Q: What is the target?

A: TusB, a sulfurtransferase complex subunit from Candidatus Methylospira mobilis. The binder is a nanobody.

Q: These are the starting sequences, each numbered sequentially rather than by an antibody scheme.

Target: MSTLHLLSQPQALEACLSRAEEGDVVLILGAGALVCRHPEKCATRINLQWRVMRDALEMHGITEARLPHSLQCIDYAAFVDLAAAASRCLSWF

Nanobody: QVQLVESGGGLVQAGDSLTLSCAASGRTFSINSMGWFRQHPGKEREFVASILRSDGTTYYADSVKGRFTISRDDVKNMVYLQMNSLKPEDTAVYYCAANVRFPYPGVDEYRWYWGQGTQVTVSS

Co-folded model of the target and the binder:
């Protein structure tokens, strides 16, 4: 089972990535969506699954169509399913 | 530690109503939310409904909106799922779940605690 990381603040990105392991999921929400303006900062040597909340993109005026395919946009129901499937969930702030 | 005990499952006919109950005990003050998931035969567990402890905000899966209602009793640490207009596709094992917050410096950890499950069978 993978760890689900919640990134709600852009400044917590480095701490989150330092702890993330192969196959983990990083879900971007809230103000974390500001990271999506510079998606190159999400590049890592390990394979991570990236998700971003649709409402977070809308709140910060970020167009979903311009995101790289590796950043999948999701809604609340998908978020809850991810959280329930994860062995643990870490919320970075 | 949080322990969850479900009750109220059973065999009913399509169109019937049923109420599930879940009692939480143990370290209940750390519960962030409570809710219900269900598992159909041969499928992964899926979200049904949840209620936040902080303000009572509720969330529902699209497949149950308008038919199911989640509620709580904070004094008894109980959560309920009222299931109306039941359909054969609602047949599943229903699990009570609690999401518990564990704070650490710079990061919060959240864990799910699960009940044993209660069977709901809806015949046509």
């Amino acid at each position: 089972m993978s760890t689900l990381h919640l990134l709600s603040q852009p400044q917590a990105l480095e701490a989150c990535l330092s702890r993330a392991e192969e196959g983990d999921v990083v879900l971007i929400l809230g103000a974390g969506a500001l990271v999506c303006r510079h998606p190159e900062k999400c590049a890592t040597r390990i394979n991570l699954q990236w998700r971003v909340m649709r409402d977070a993109l809308e709140m910060h005026g970020i167009t979903e169509a311009r995101l790289p395919h590796s950043l999948q946009c999701i809604d609340y129901a998908a978020f809850v399913d991810l959280a329930a499937a994860a062995s643990r969930c870490l919320s970075w702030f | 530690q949080v322990q969850l005990v479900e009750s109220g499952g059973g065999l009913v006919q399509a169109g019937d109503s049923l109420t599930l109950s879940c009692a939480a005990s143990g370290r209940t003050f750390s519960i962030n939310s409570m809710g219900w998931f269900r598992q159909h035969p041969g499928k992964e567990r899926e979200f049904v409904a949840s209620i936040l402890r902080s303000d009572g905000t509720t969330y529902y899966a699209d497949s149950v909106k308008g038919r199911f209602t989640i509620s709580r009793d904070d004094v008894k640490n109980m959560v309920y799922l009222q299931m109306n207009s039941l359909k054969p596709e609602d047949t599943a094992v229903y699990y009570c779940a609690a999401n518990v917050r564990f704070p650490y410096p710079g990061v919060d950890e959240y864990r799910w605690y699960w009940g044993q499950g209660t069977q709901v069978t809806v015949s046509s």

Where is the site?

A: It spans the target's helical stretch from Y76 to A84, loop residue S87, the R88 to W92 strand and terminal F93. The nanobody's framework and CDR2 meet the helix, while CDR3 runs along the strand. All structures and effects here come from comparing computer predictions, not from measurement.

Q: What does Y59->A + G106->Q + V107->N + Y110->R do?

A: Y59, in CDR2, rests on target Y76. In CDR3, G106 and Y110 form backbone hydrogen bonds with target F93 and C89, and V107 lies against target L90, S91 and W92. Computed binding goes down sharply, and no reliable pose emerges. Losing several hydrophobic surfaces at once may be responsible.

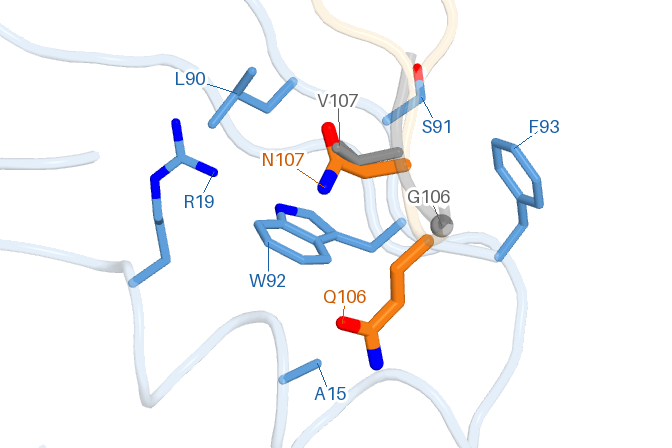
V107->N and G106->Q near target L90, S91, W92 and F93, with old side chains gray, new ones orange and target residues blue. In every panel, a dashed line is a polar contact in that particular model; the description keeps to bonds found in a majority of the models.

Q: And D108->W + W112->L?

A: Both lie in CDR3. D108 pairs its backbone with target S91 and touches F93; W112 bonds to the target's A83 backbone and covers A84. The mutant ranks far worse. Its placement is uncertain, so neither substitution can be singled out.

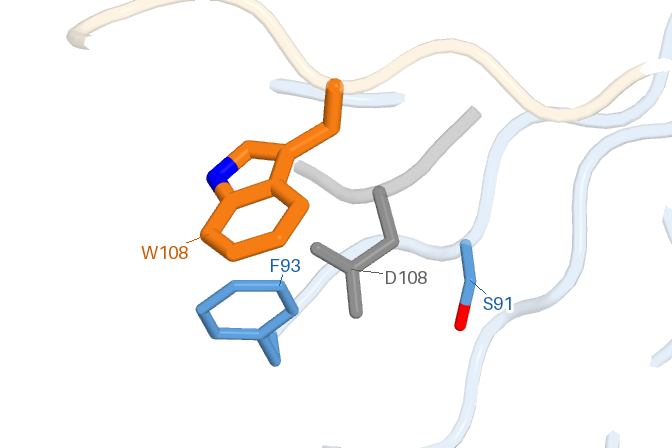
D108->W laid onto the incumbent's pose, beside target S91 and F93.

Q: What about Y59->W + E109->W?

A: Y59 contacts target Y76, and CDR3's E109 leans on target L90. Computed binding goes down steeply, without a dependable pose. One or both bulky indoles may fit poorly.

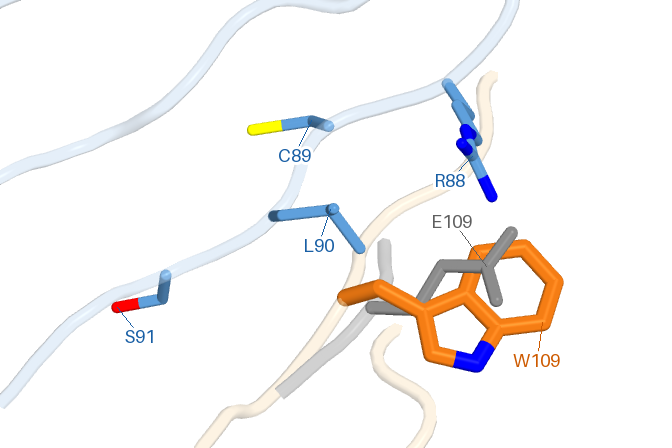
E109->W beside target R88, C89, L90 and S91.

Q: How does D108->N + R111->H fare?

A: D108 meets target S91 and F93, whereas R111, in CDR3, has no lasting contact. The ranking is essentially unchanged, so the starting design remains the incumbent. N108 keeps the backbone bond but leaves target F93, and H111 reaches target R88. The charge at 108 seems dispensable.

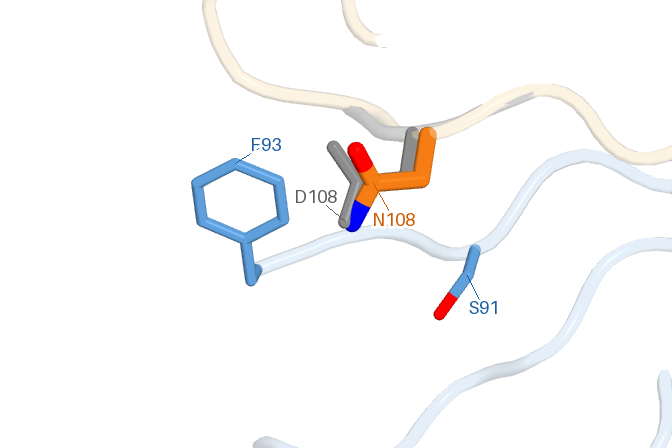
D108->N with target S91 and F93.

Q: What happens with Y59->D + Y104->R + G106->K + Y110->F?

A: Y59 sits on target Y76, CDR3's Y104 grazes target F93, and G106 bonds to it. Y110 pairs with target C89 and lies on S91. This mutant ranks worse and cannot be placed confidently. With three new charges alongside, the effect of removing Y110's hydroxyl stays unknown.

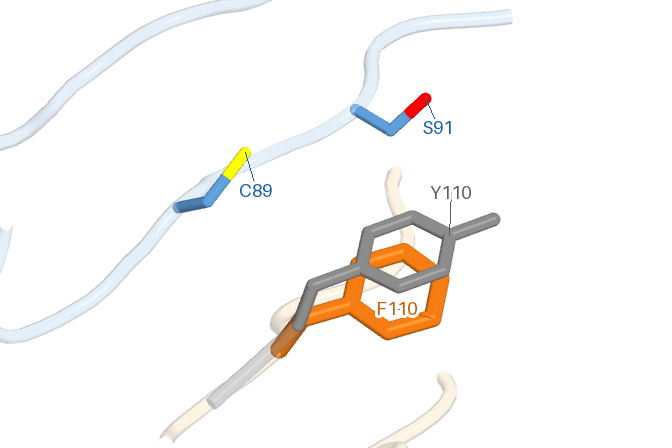
Y110->F with target C89 and S91.

Q: And Y59->V + G106->R + Y110->E + W112->Y?

A: The old residues touch target Y76, F93, C89 with S91, and A83 with A84, respectively. Computed binding goes down heavily. No trustworthy pose appears, perhaps because contacts with helix and strand are disturbed together.

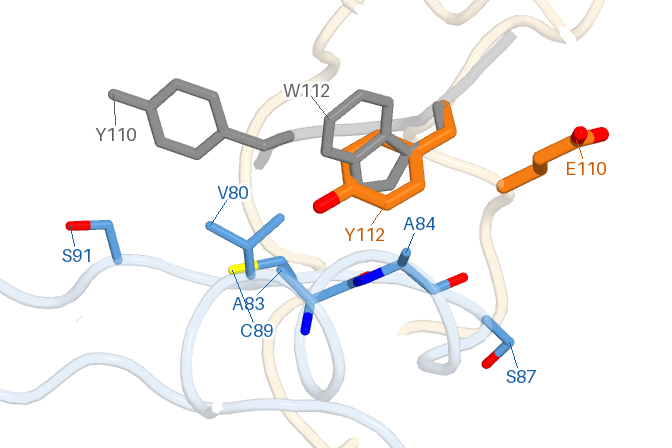
W112->Y and Y110->E laid onto the incumbent's pose, near target A83, A84, C89 and S91.

Q: What does Y104->R + V107->T do?

A: Y104 only brushes target F93, while V107 spans target L90 to W92. The pair ranks worse, with an unresolved pose. Threonine resembles valine in shape, so its polarity may matter, or the new arginine may be at fault.

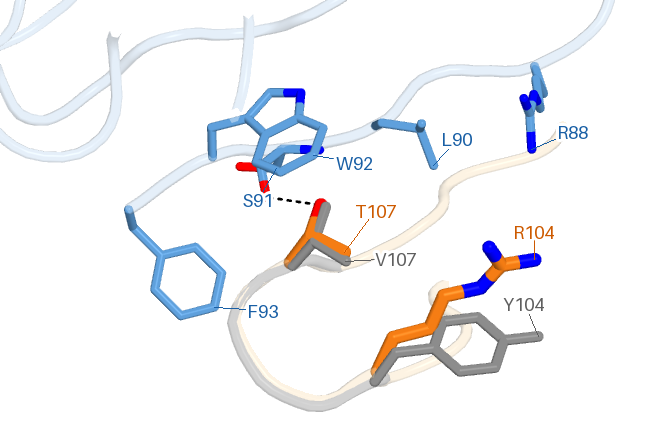
V107->T and Y104->R near target L90, S91, W92 and F93.

Q: How about F29->S + D108->H?

A: F29, in CDR1, makes no regular contact; D108 meets target S91 and F93. Computed binding holds level. H108 preserves both contacts, and the binder's E109 gains one with target R88. Backbone pairing plausibly explains this tolerance, since it needs no particular side chain.

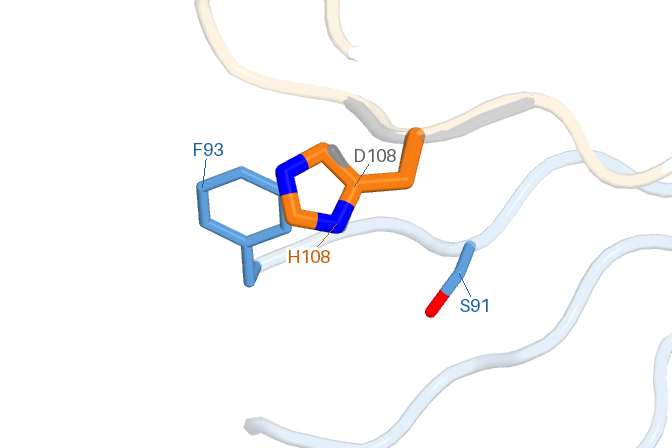
D108->H with target S91 and F93.

Q: And Y59->R + G106->R?

A: Y59 lies against target Y76, and G106 bonds to the target's F93 backbone. The mutant ranks about the same, and the arginines retain both contacts. Arginine's long stem can probably stand in for the ring at 59, and glycine is not essential at 106.

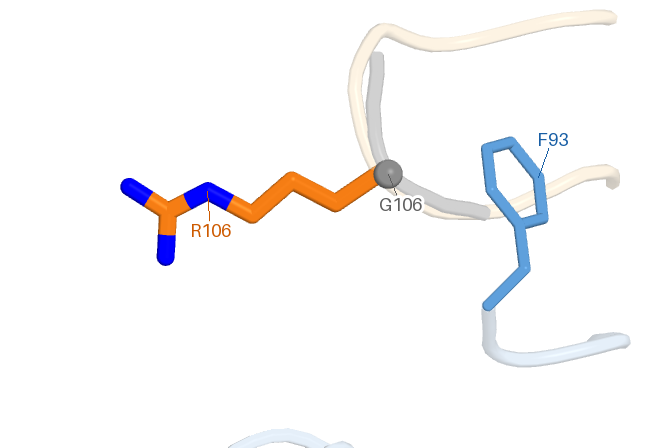
G106->R with target F93.

Q: What about G106->K + V107->I + D108->Y + Y110->W?

A: These CDR3 residues line the target from C89 to F93, supplying its backbone bonds along that stretch. Down goes computed binding, by a large margin, and the pose is unreliable. Enlarging all four side chains may crowd the paired strands.

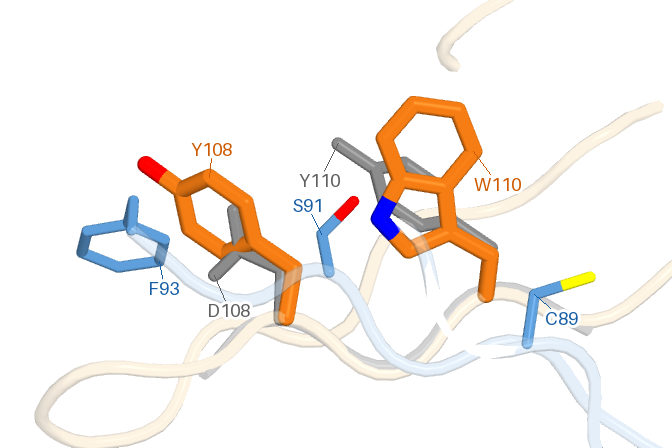
Y110->W and D108->Y with target C89, S91 and F93.

Q: How does S50->K + Y110->Q fare?

A: S50, in CDR2, skims target Y76; Y110 engages target C89 and S91. This one ranks far worse, with no convincing placement. Lysine may crowd the helix, or glutamine may poorly replace the ring's packing. The starting design is still the incumbent.

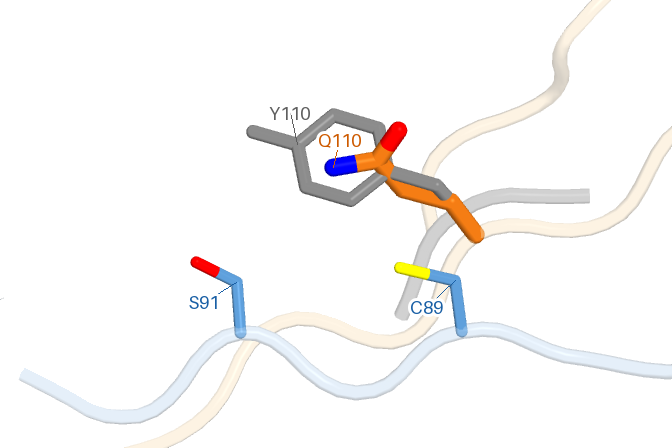
Y110->Q with target C89 and S91.

Q: And N99->F + R111->H?

A: Neither CDR3 residue touches the target consistently. Computed binding goes up, making this the incumbent. F99 settles on target A83 and C89, H111 grazes target S87 and R88, and the binder's W112 adds target V80, although G106 loses its backbone bond. The phenyl ring plausibly fills a nonpolar gap between helix and strand. H111 appeared in a neutral mutant earlier, which points toward F99 without isolating it.

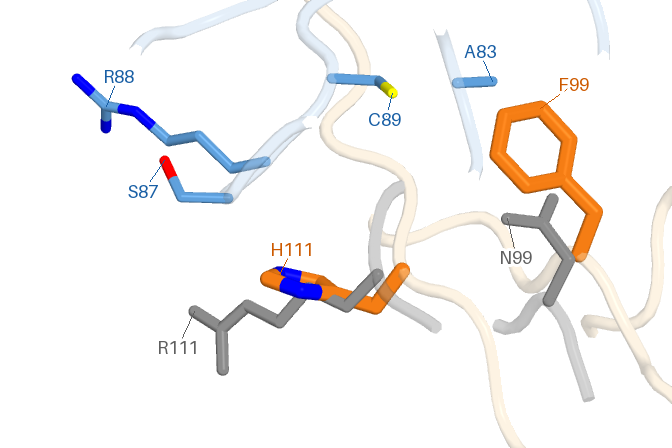
N99->F and R111->H with target A83, S87, R88 and C89.

Q: What does F29->S + F99->N + R101->M + Y104->F do?

A: F99 covers target A83 and C89; the others, in CDR1 and CDR3, lack stable contacts. The mutant ranks worse. None of the new residues engages the target, and the binder's W112 stops packing on target A83, though G106's bond returns. This fits a role for F99, with the caveat that three other residues change.

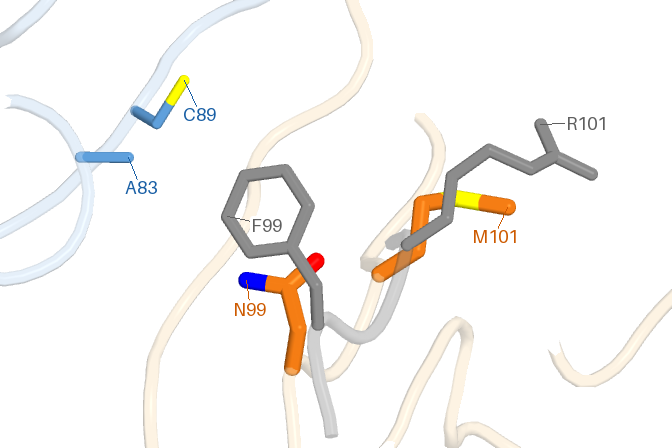
F99->N and R101->M with target A83 and C89.

Q: What about V107->A + D108->F?

A: V107 touches target L90, S91 and W92, and D108 meets target S91 and F93. Computed binding barely moves, so the incumbent stays. A107 reaches only W92, F108 keeps both contacts, and the binder's Y104 now bonds to target R19 and rests on L90. Those additions may offset the smaller side chain at 107.

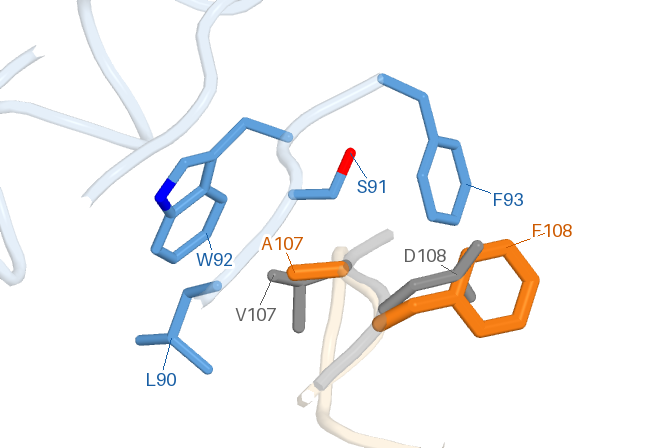
D108->F and V107->A with target L90, S91, W92 and F93.

Q: And S50->H + W112->V?

A: In the incumbent, S50 hydrogen-bonds to target Y76, while W112 covers target V80, A83 and A84 and bonds to A83's backbone. The pair ranks better and is carried forward. H50 keeps the hydrogen bond and adds packing on Y76. V112 touches only target A84, and the binder's F99 trades target C89 for A84. Histidine's ring may suit the tyrosine, and valine may give F99 room, but their shares are inseparable.

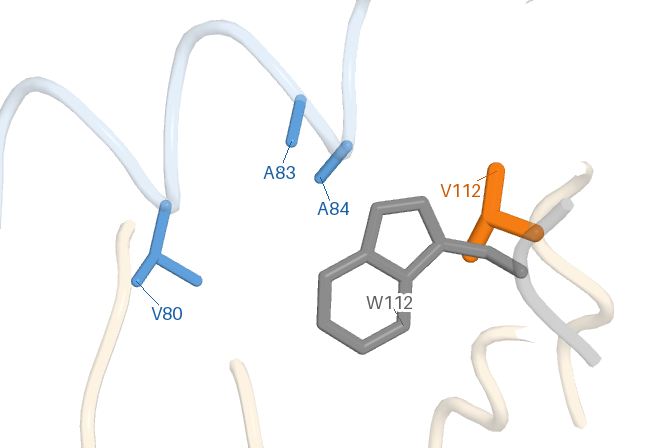
W112->V with target V80, A83 and A84.

Q: How about G106->L + E109->L?

A: In this incumbent, G106 bonds to the target's F93 backbone, and E109 lies on target L90. Computed binding goes down. L106 loses that bond and merely skims the strand's end, while V112 leaves target A84. These losses may outweigh L109 adding target R88 and Y110 packing on target C89.

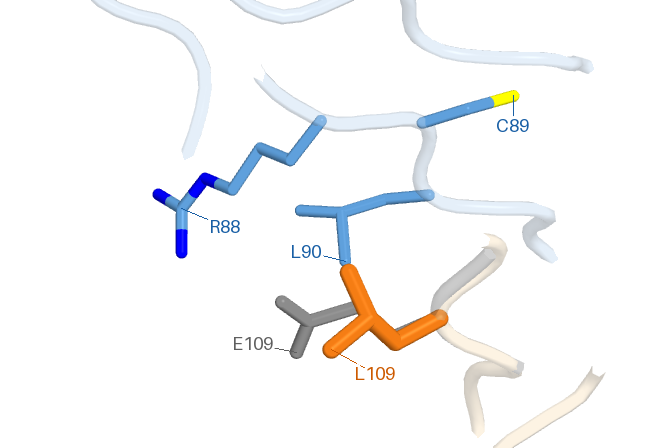
E109->L with target R88, C89 and L90.

Q: What happens with F29->S + N32->H + T57->S + D108->I?

A: F29 and N32 in CDR1 and T57 in CDR2 have no persistent contacts; D108 meets target S91 and F93. This mutant ranks better and becomes the incumbent. I108 keeps both contacts, the other three remain unengaged, and the binder's Y110 gains packing on target C89. Isoleucine favors strand geometry and may suit F93, but the contacts do not establish the cause.

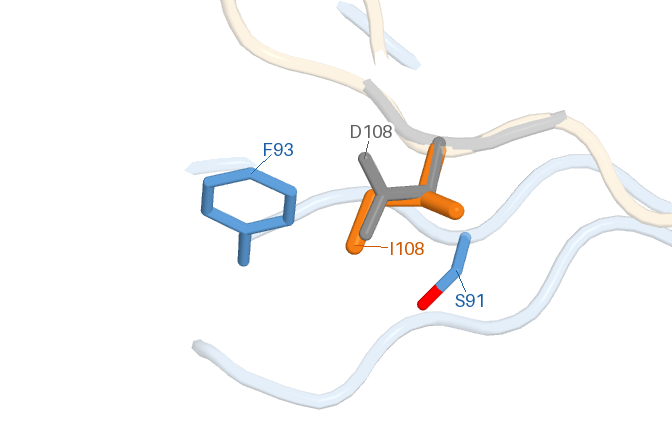
D108->I with target S91 and F93.

Q: Which design is best overall?

A: That last one, carrying F29->S + N32->H + S50->H + T57->S + N99->F + D108->I + R111->H + W112->V. It ranks far better than the start, with moderate confidence in its predicted interface.

Final nanobody: QVQLVESGGGLVQAGDSLTLSCAASGRTSSIHSMGWFRQHPGKEREFVAHILRSDGSTYYADSVKGRFTISRDDVKNMVYLQMNSLKPEDTAVYYCAAFVRFPYPGVIEYHVYWGQGTQVTVSS

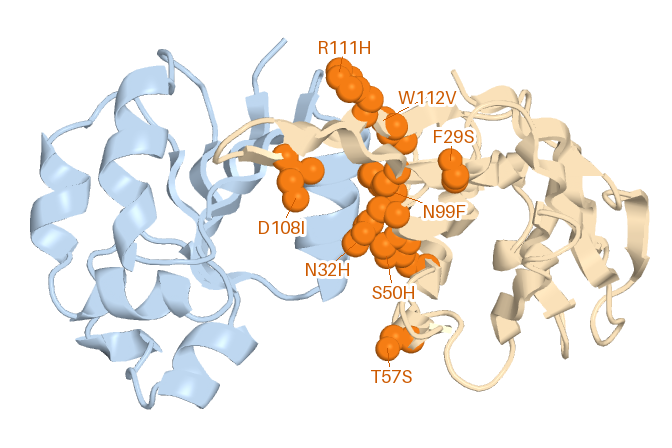
The whole final complex, with the target pale blue, the binder pale orange and side chains differing from the start as orange spheres.

Q: What does this target want from a binder?

A: The predictions favor nonpolar cover on its helix and backbone pairing along its strand. Framework F37, F47 and W114, never varied here, cover target Y76, A77, V80 and A84 between them. The favored design adds phenylalanine at 99 and compact valine at 112 over the target's alanines, and histidine at 50 beside target Y76. Position 59 accepts tyrosine or arginine.

Along the strand, binder positions 108 and 110 supply backbone bonds to target S91 and C89. Position 108 tolerates varied side chains, with isoleucine in the best design, while V107 and E109 rest on target L90.

The predictions argue against replacing Y110, putting polar residues at 107, or enlarging several strand-facing side chains together. Every such mutant ranks worse, though each carries multiple substitutions, so these cautions remain inferences.